# Replacements in a minibinder against a WbuC family cupin

The target is a WbuC family cupin fold metalloprotein from a Pseudomonadota bacterium.

Target sequence: MREAPGALFNDQSCLVVDQTMVEEIKQRALSDPRGRFRLCLHHRPSDGVQQMIIACTPRSYSAPHRHPGRVLSYQMIEGRLSVVLFDDNGRVEQVFRLGGDGPFCLWLGASQWYMPLAETETAVFCEVLQGPNADDQAVEWAPWAPEEGGPEAAAYLRKLGCDVLGIGVEYEKQGLDCPDVTGKVVA

Starting minibinder: MKKEDKKELIQIYLALKNDKSEENFKKLKEFFKKLGYDESDYESNHELFSIVANMAMEILEELKK

The two are predicted to dock like this:
């Protein structure tokens, strides 16, 4: 394995991923500043096929974006994951809830605004993405969403999570603020 | 990471937050090279910015304690 910023890259011609490797990736995600971590099964960002095992946590904010001209697929390994789709104005258009007893494979079109959102302490999934992934020209940041690392990111993620899981609707009916990711409501 | 490296990382992040120019991303890439990373393993500028932004926020939160 070769260490890179935010990832491990496979340096073997053939690799078998087992539960020990999945547990390592999960532990890396729990302590990583981004709250997520990935093992790239492909060798380099320049490869034409990008395939990676990703562990993600509820605090991980992968800002809404899209990959013009590139499609991707998610395949669940463990835990539960919502994939939130947005229209061009930043409104939630659709939510695919993956894992558990539900669907486990998602195909996502090249022009779709999306954001993954972990529903369990860790959600582990395989992503396949058209490469190469070393060129910024194919990535568009959602203009409505706060920047990663910005002061509004955590609040945006919390509200979006509450809205997606239906918690916010119940709290709004009662005239209460949505709880934070820890489940505490400040009275 | 050394105290000096943490300061440099924050300065690079703040510059990128203000201006996502190729010059400022070059500074980030040189910083990662100094930390021992291989430039052929760098992904998109979007990915590199995501990494440095979250690293910087973690450092800044530590300093508040």
């Amino acid at each position: 394995m070769r260490e890179a910023p935010g990832a491990l890259f496979n340096d073997q011609s053939c690799l078998v991923v087992d539960q020990t490797m999945v547990e390592e990736i999960k532990q890396r995600a729990l302590s990583d500043p981004r709250g997520r971590f990935r093992l790239c099964l492909h060798h380099r960002p320049s490869d034409g096929v990008q395939q990676m095992i990703i562990a993600c946590t509820p605090r991980s904010y992968s800002a809404p974006h899209r990959h013009p001209g590139r499609v991707l697929s998610y395949q669940m390994i463990e835990g539960r994951l919502s994939v939130v789709l947005f229209d061009d104005n930043g409104r939630v258009e659709q939510v695919f809830r993956l894992g558990g007893d539900g669907p486990f494979c998602l195909w996502l079109g090249a022009s779709q605004w999306y954001m993954p959102l972990a529903e369990t302490e860790t959600a582990v999934f395989c992503e396949v993405l058209q490469g190469p992934n070393a060129d910024d020209q194919a990535v568009e940041w959602a203009p409505w969403a706060p920047e990663e690392g910005g002061p509004e990111a955590a609040a945006y993620l919390r509200k979006l999570g509450c809205d997606v899981l239906g918690i916010g609707v119940e709290y709004e009916k009662q005239g209460l603020d949505c709880p934070d990711v820890t489940g505490k409501v400040v009275a | 990471m050394k105290k000096e490296d943490k300061k440099e990382l924050i300065q690079i992040y703040l510059a990128l937050k203000n201006d996502k120019s190729e010059e400022n991303f070059k500074k980030l890439k040189e910083f990662f090279k100094k930390l021992g990373y291989d430039e052929s393993d760098y992904e998109s500028n979007h990915e590199l910015f995501s990494i440095v932004a979250n690293m910087a926020m973690e450092i800044l939160e530590e300093l508040k304690k």

All structures and changes in binding described here are computed from models of the interface, and none is measured.

## F32L

F32, in the binder's second helix, rests against target P5. With leucine there, the variant is a poorer predicted binder than the starting design, which remains the baseline. L32 still reaches P5, but probably covers the proline ring less well than an aromatic side chain does.

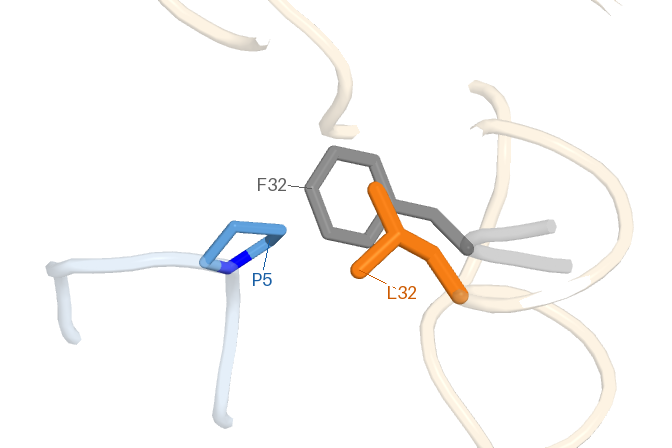
F32L beside target P5, with the old side chain gray, the new one orange and target residues blue. The close-ups each come from a single predicted structure, whose polar contacts are dashed; the text follows the consensus of the predictions, so the two can differ.

## S40D and H46R

Binder loop residue S40 hydrogen-bonds to target R44. H46, early in the third helix, touches target V139 and hydrogen-bonds to W141 and, through its backbone, to D136. Replacing both gives a better predicted binder and a new baseline. D40 lies against R44, R46 keeps only the W141 contact, and binder A53 now meets target G149. Acid beside arginine and arginine against tryptophan are both plausible gains, though their contributions cannot be separated.

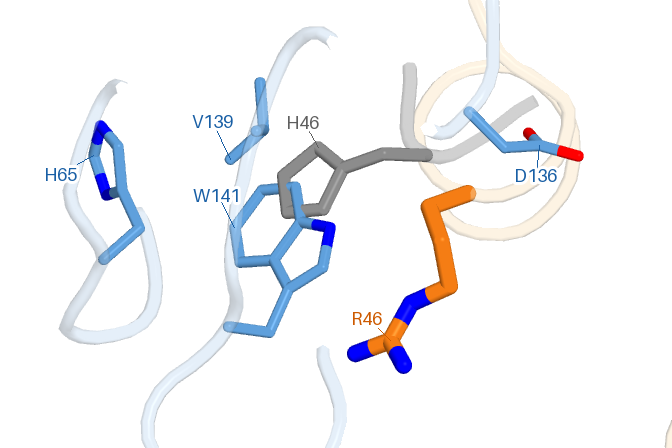
H46R with target H65, D136, V139 and W141.

## Y42F and E58Q

Y42, in the same binder loop, contacts target P5, while E58, late in the third helix, contacts target P33. This variant is a better predicted binder, so both replacements are kept. Each retains its proline partner, and binder M55 also reaches P33. Shedding a hydroxyl and a charge may suit these nonpolar surfaces, but either change could be responsible.

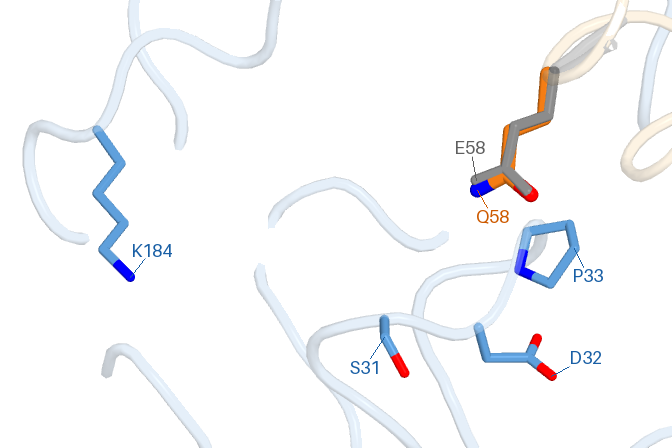
E58Q with target S31, D32 and P33.

## F42Y and A53Y

Here binder position 42, against target P5, returns to tyrosine, and the small third-helix residue A53, against target G149, becomes tyrosine too. The result is a far poorer predicted binder, and the baseline stands. Both contacts persist, but binder F49 loses target E147, M55 loses P33, and binder E22 approaches the like-charged target D136. Earlier baselines accommodated Y42, so I suspect crowding at 53, although that replacement is never tried alone.

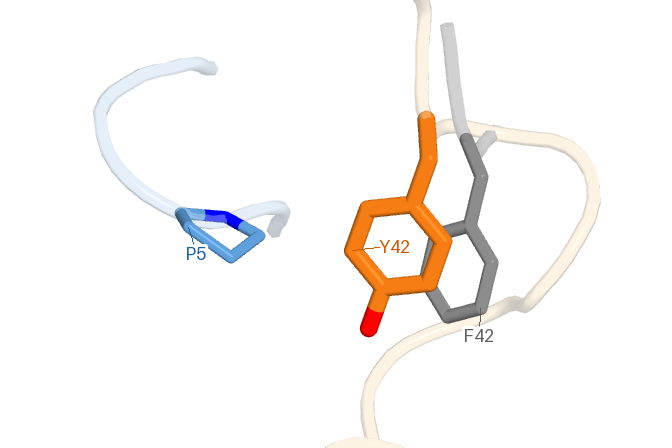
F42Y beside target P5.

## K20L

The binder's loop residue K20 forms a salt bridge with target E147. Leucine makes a poorer predicted binder and is dropped. It finds no lasting partner, and binder F49 also parts from E147, suggesting that the charge pair helps hold this edge of the interface together.

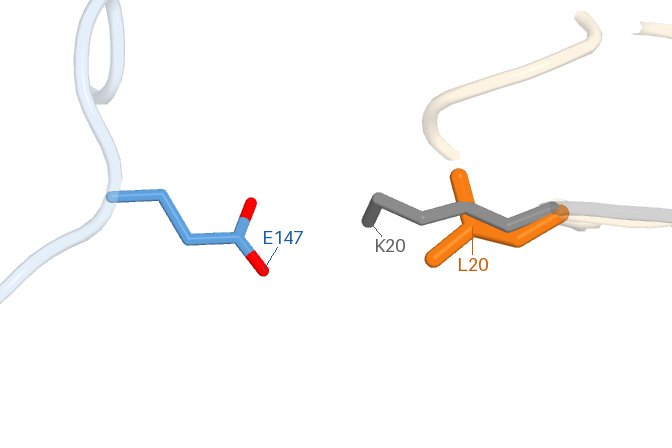
K20L beside target E147.

## K65E

K65, the binder's last residue, has no persistent contact with the target. Reversing its charge leaves predicted binding essentially unchanged, and the baseline keeps lysine. The glutamate is equally unengaged, which probably explains the indifference.

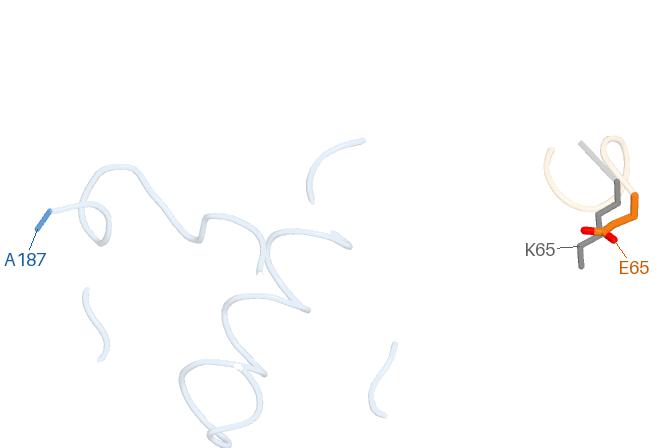
K65E with target A187.

## N54G

In the binder's third helix, N54 lies against target P33 and R34. The glycine variant is a comparable predicted binder and is not adopted. G54 only grazes those residues, and binder M55 loses P33, so these contacts appear to contribute little overall.

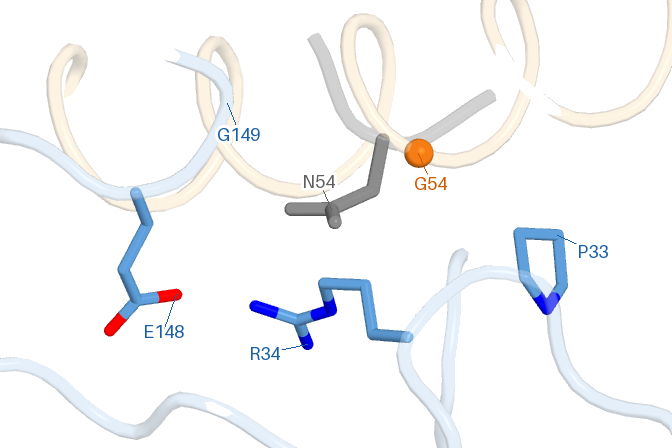
N54G with target P33, R34, E148 and G149.

## S44G

S44, just before the binder's third helix, sits against target D135 and D136. Glycine yields a better predicted binder, which becomes the baseline. G44 merely brushes target A134, D135 and D136, and binder F42 loses P5, so the contacts do not explain the gain. Perhaps glycine lets the backbone turn more comfortably into the helix.

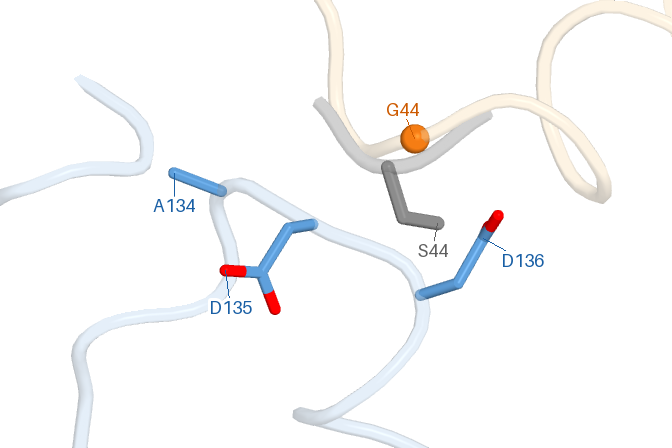
S44G with target A134, D135 and D136.

## R46K

In this baseline, binder R46 lies along target W141, forms a salt bridge with E147 and hydrogen-bonds through its backbone to D136. With lysine, the variant is neither a better nor a poorer predicted binder, and arginine stays. K46 loses E147 but retains W141 and the backbone bond, while binder E43 gains a backbone hydrogen bond to target D135. Either long, basic side chain seems to serve.

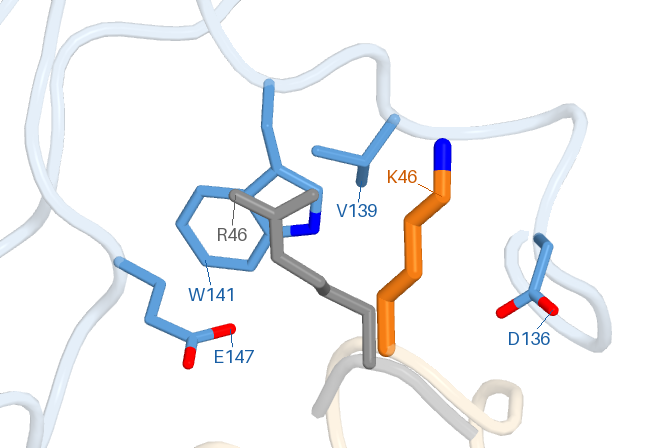
R46K with target D136, V139, W141 and E147.

## E43F and I51L

Binder loop residue E43 pairs with target R38 and touches P45, while I51, in the third helix, contacts target P5 and R34. Together the replacements make a poorer predicted binder and are discarded. F43 spreads across target F9, R38, P45 and N133, and L51 keeps its partners, but binder S50 loses its hydrogen bond to R34. The broader contact may not repay the lost salt bridge, though leucine could share the blame.

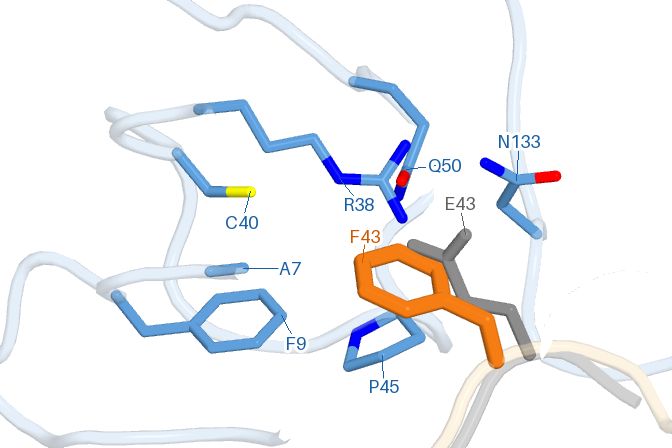
E43F with target F9, R38, P45 and N133.

## E43D

This replacement shortens the binder glutamate that spans target R38 and P45 while preserving its charge. A poorer predicted binder results, so glutamate stays. D43 still pairs with R38 but no longer reaches P45, and binder E47 loses its own bridge to R38. Length evidently matters here as well as charge.

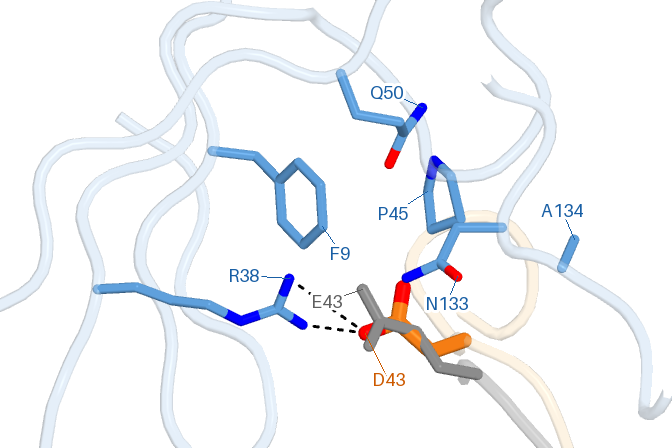
E43D with target F9, R38, P45 and N133.

## E43M and I51G

Methionine replaces binder E43, the partner of target R38 and P45, and glycine replaces I51, which covers target P5 and R34. This is a far poorer predicted binder, and neither change is kept. M43 touches both partners without the salt bridge, G51 hardly reaches P5, and binder A53, M55 and Q58 each lose a contact. Removing a charge pair while hollowing out and loosening the helix probably compounds the cost.

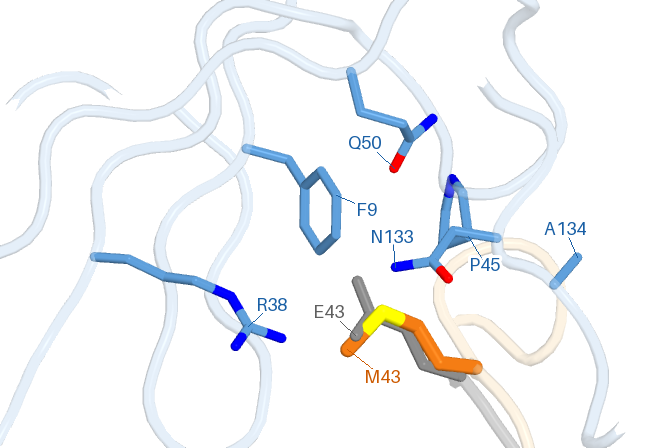
E43M with target F9, R38, P45 and N133.

## Y13R and D38G

Y13, in the binder's first helix, now only skims target G149, while loop residue D38 forms a salt bridge with target R44. The double replacement gives a far poorer predicted binder and is set aside. R13 pairs with target E147, but G38 has no stable partner, the binder sits differently, and its D41 loses target R2, F9 and R44. The new bridge seemingly cannot offset the disrupted acidic loop, whichever replacement drives the movement.

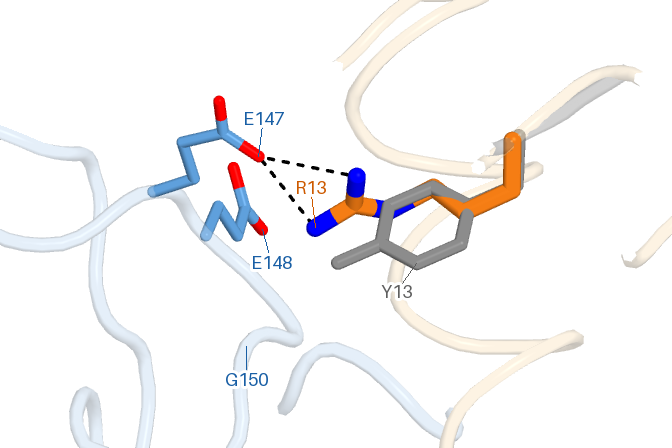
Y13R with target E147, E148 and G150, the old binder laid onto the new pose.

## N54W and Q58L

Binder N54 contacts target P33 and R34, and Q58 touches P33 while hydrogen-bonding to the backbone of target S31. The variant is a far poorer predicted binder, leaving the baseline in place. W54 retains only R34 and L58 only P33; the binder moves, and its Y37 leaves target E3 and A4. Since glycine is tolerated at 54, excess bulk is a plausible cause, alongside the lost S31 bond.

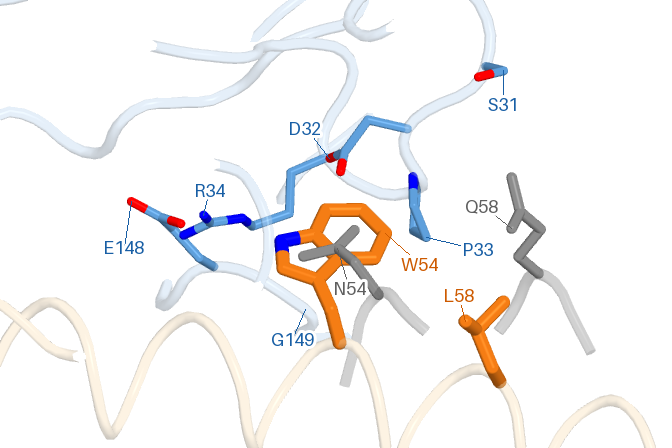
N54W and Q58L with target S31, P33, R34 and E148.

## R46M and S50A

Binder R46 engages target D136, W141 and E147, and S50, one helical turn along, hydrogen-bonds to target R34 and E148. Making both nonpolar produces a far poorer predicted binder, which is not carried forward. M46 contacts target A63, H65, V139 and W141, while A50 simply touches E148. Lysine at 46 manages without the E147 bridge, so the lost serine bonds, the D136 backbone bond or the positive charge itself may matter more.

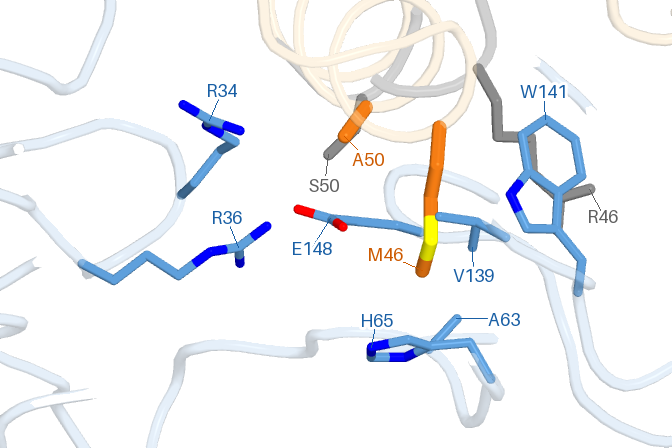
R46M and S50A with target R34, A63, H65, V139, W141 and E148.

## D41Q and E47R

Binder loop residue D41 bridges target R2 and R44 and touches F9. E47, in the third helix, bridges target R34 and R38, close to the like-charged E148. This variant is a poorer predicted binder, and both acids stay. Q41 hydrogen-bonds to the backbone of R2, R47 finds target N133 and W141, and binder D38 and D40 regroup around R2 and R44. These substitutes probably fall short of the original salt bridges on so basic a surface.

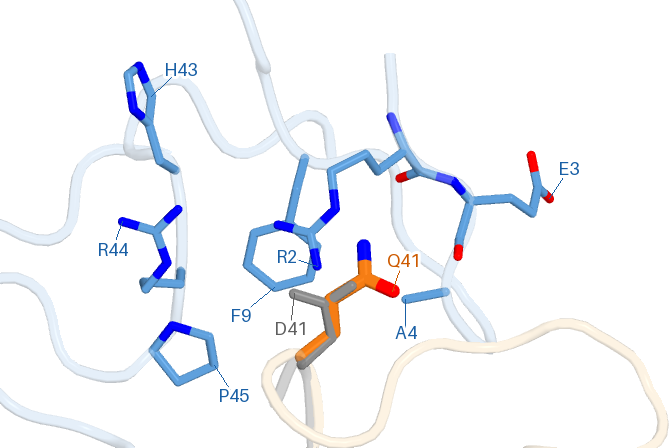
D41Q with target R2, A4, F9 and R44.

## D41I and E43N

These replacements remove the binder acids that pair with target R2 and R44 (D41) and with R38 (E43). The outcome is a poorer predicted binder, so the baseline holds. I41 lies against target A4 and F9, N43 hydrogen-bonds to R38 and the backbone of N133, and binder D38 and D40 again regroup. Neutral contacts appear to be inadequate substitutes, though the cost cannot be assigned to either position.

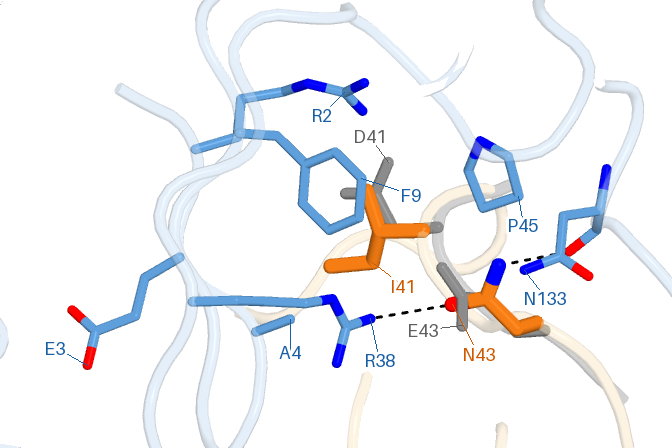
E43N and D41I with target R2, A4, F9, R38, P45 and N133.

## What this target wants from a binder

The best design carries S40D, Y42F, S44G, H46R and E58Q. It is a far better predicted binder than the start, with a confidently modelled interface.

Final minibinder: MKKEDKKELIQIYLALKNDKSEENFKKLKEFFKKLGYDEDDFEGNRELFSIVANMAMQILEELKK

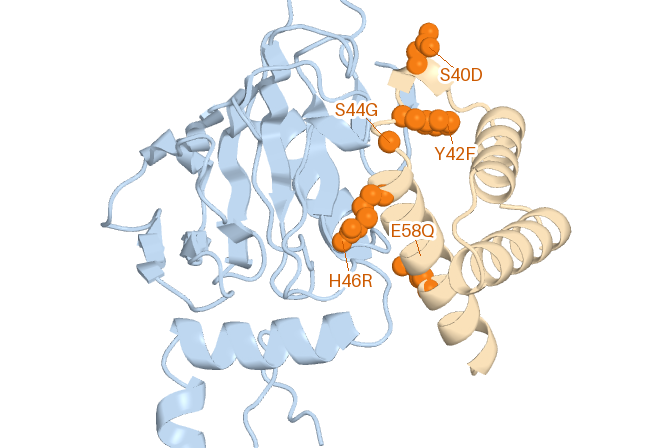
The final complex, with the target pale blue, the binder pale orange and side chains that differ from the start as orange spheres.

The predictions favor acids at binder positions 38, 40, 41, 43 and 47, facing target R2, R34, R38 and R44, with glutamate preferred to aspartate at 43. On the other flank they favor lysine at binder 20 for target E147, and arginine or lysine at 46 against target W141.

In the binder's loop and helices, the favored pattern includes phenylalanine at 32, glycine at 44, a small hydrogen-bonding side chain at 50 for target R34 and E148, and isoleucine at 51 over target P5. Alanine at 53 fits against target G149, and glutamine at 58 serves S31 and P33. Much of this rests on paired replacements, so individual preferences are tentative.

The predictions argue against trading salt bridges for nonpolar contact, stripping the side chain from binder position 51, or placing large aromatics at 53 and 54.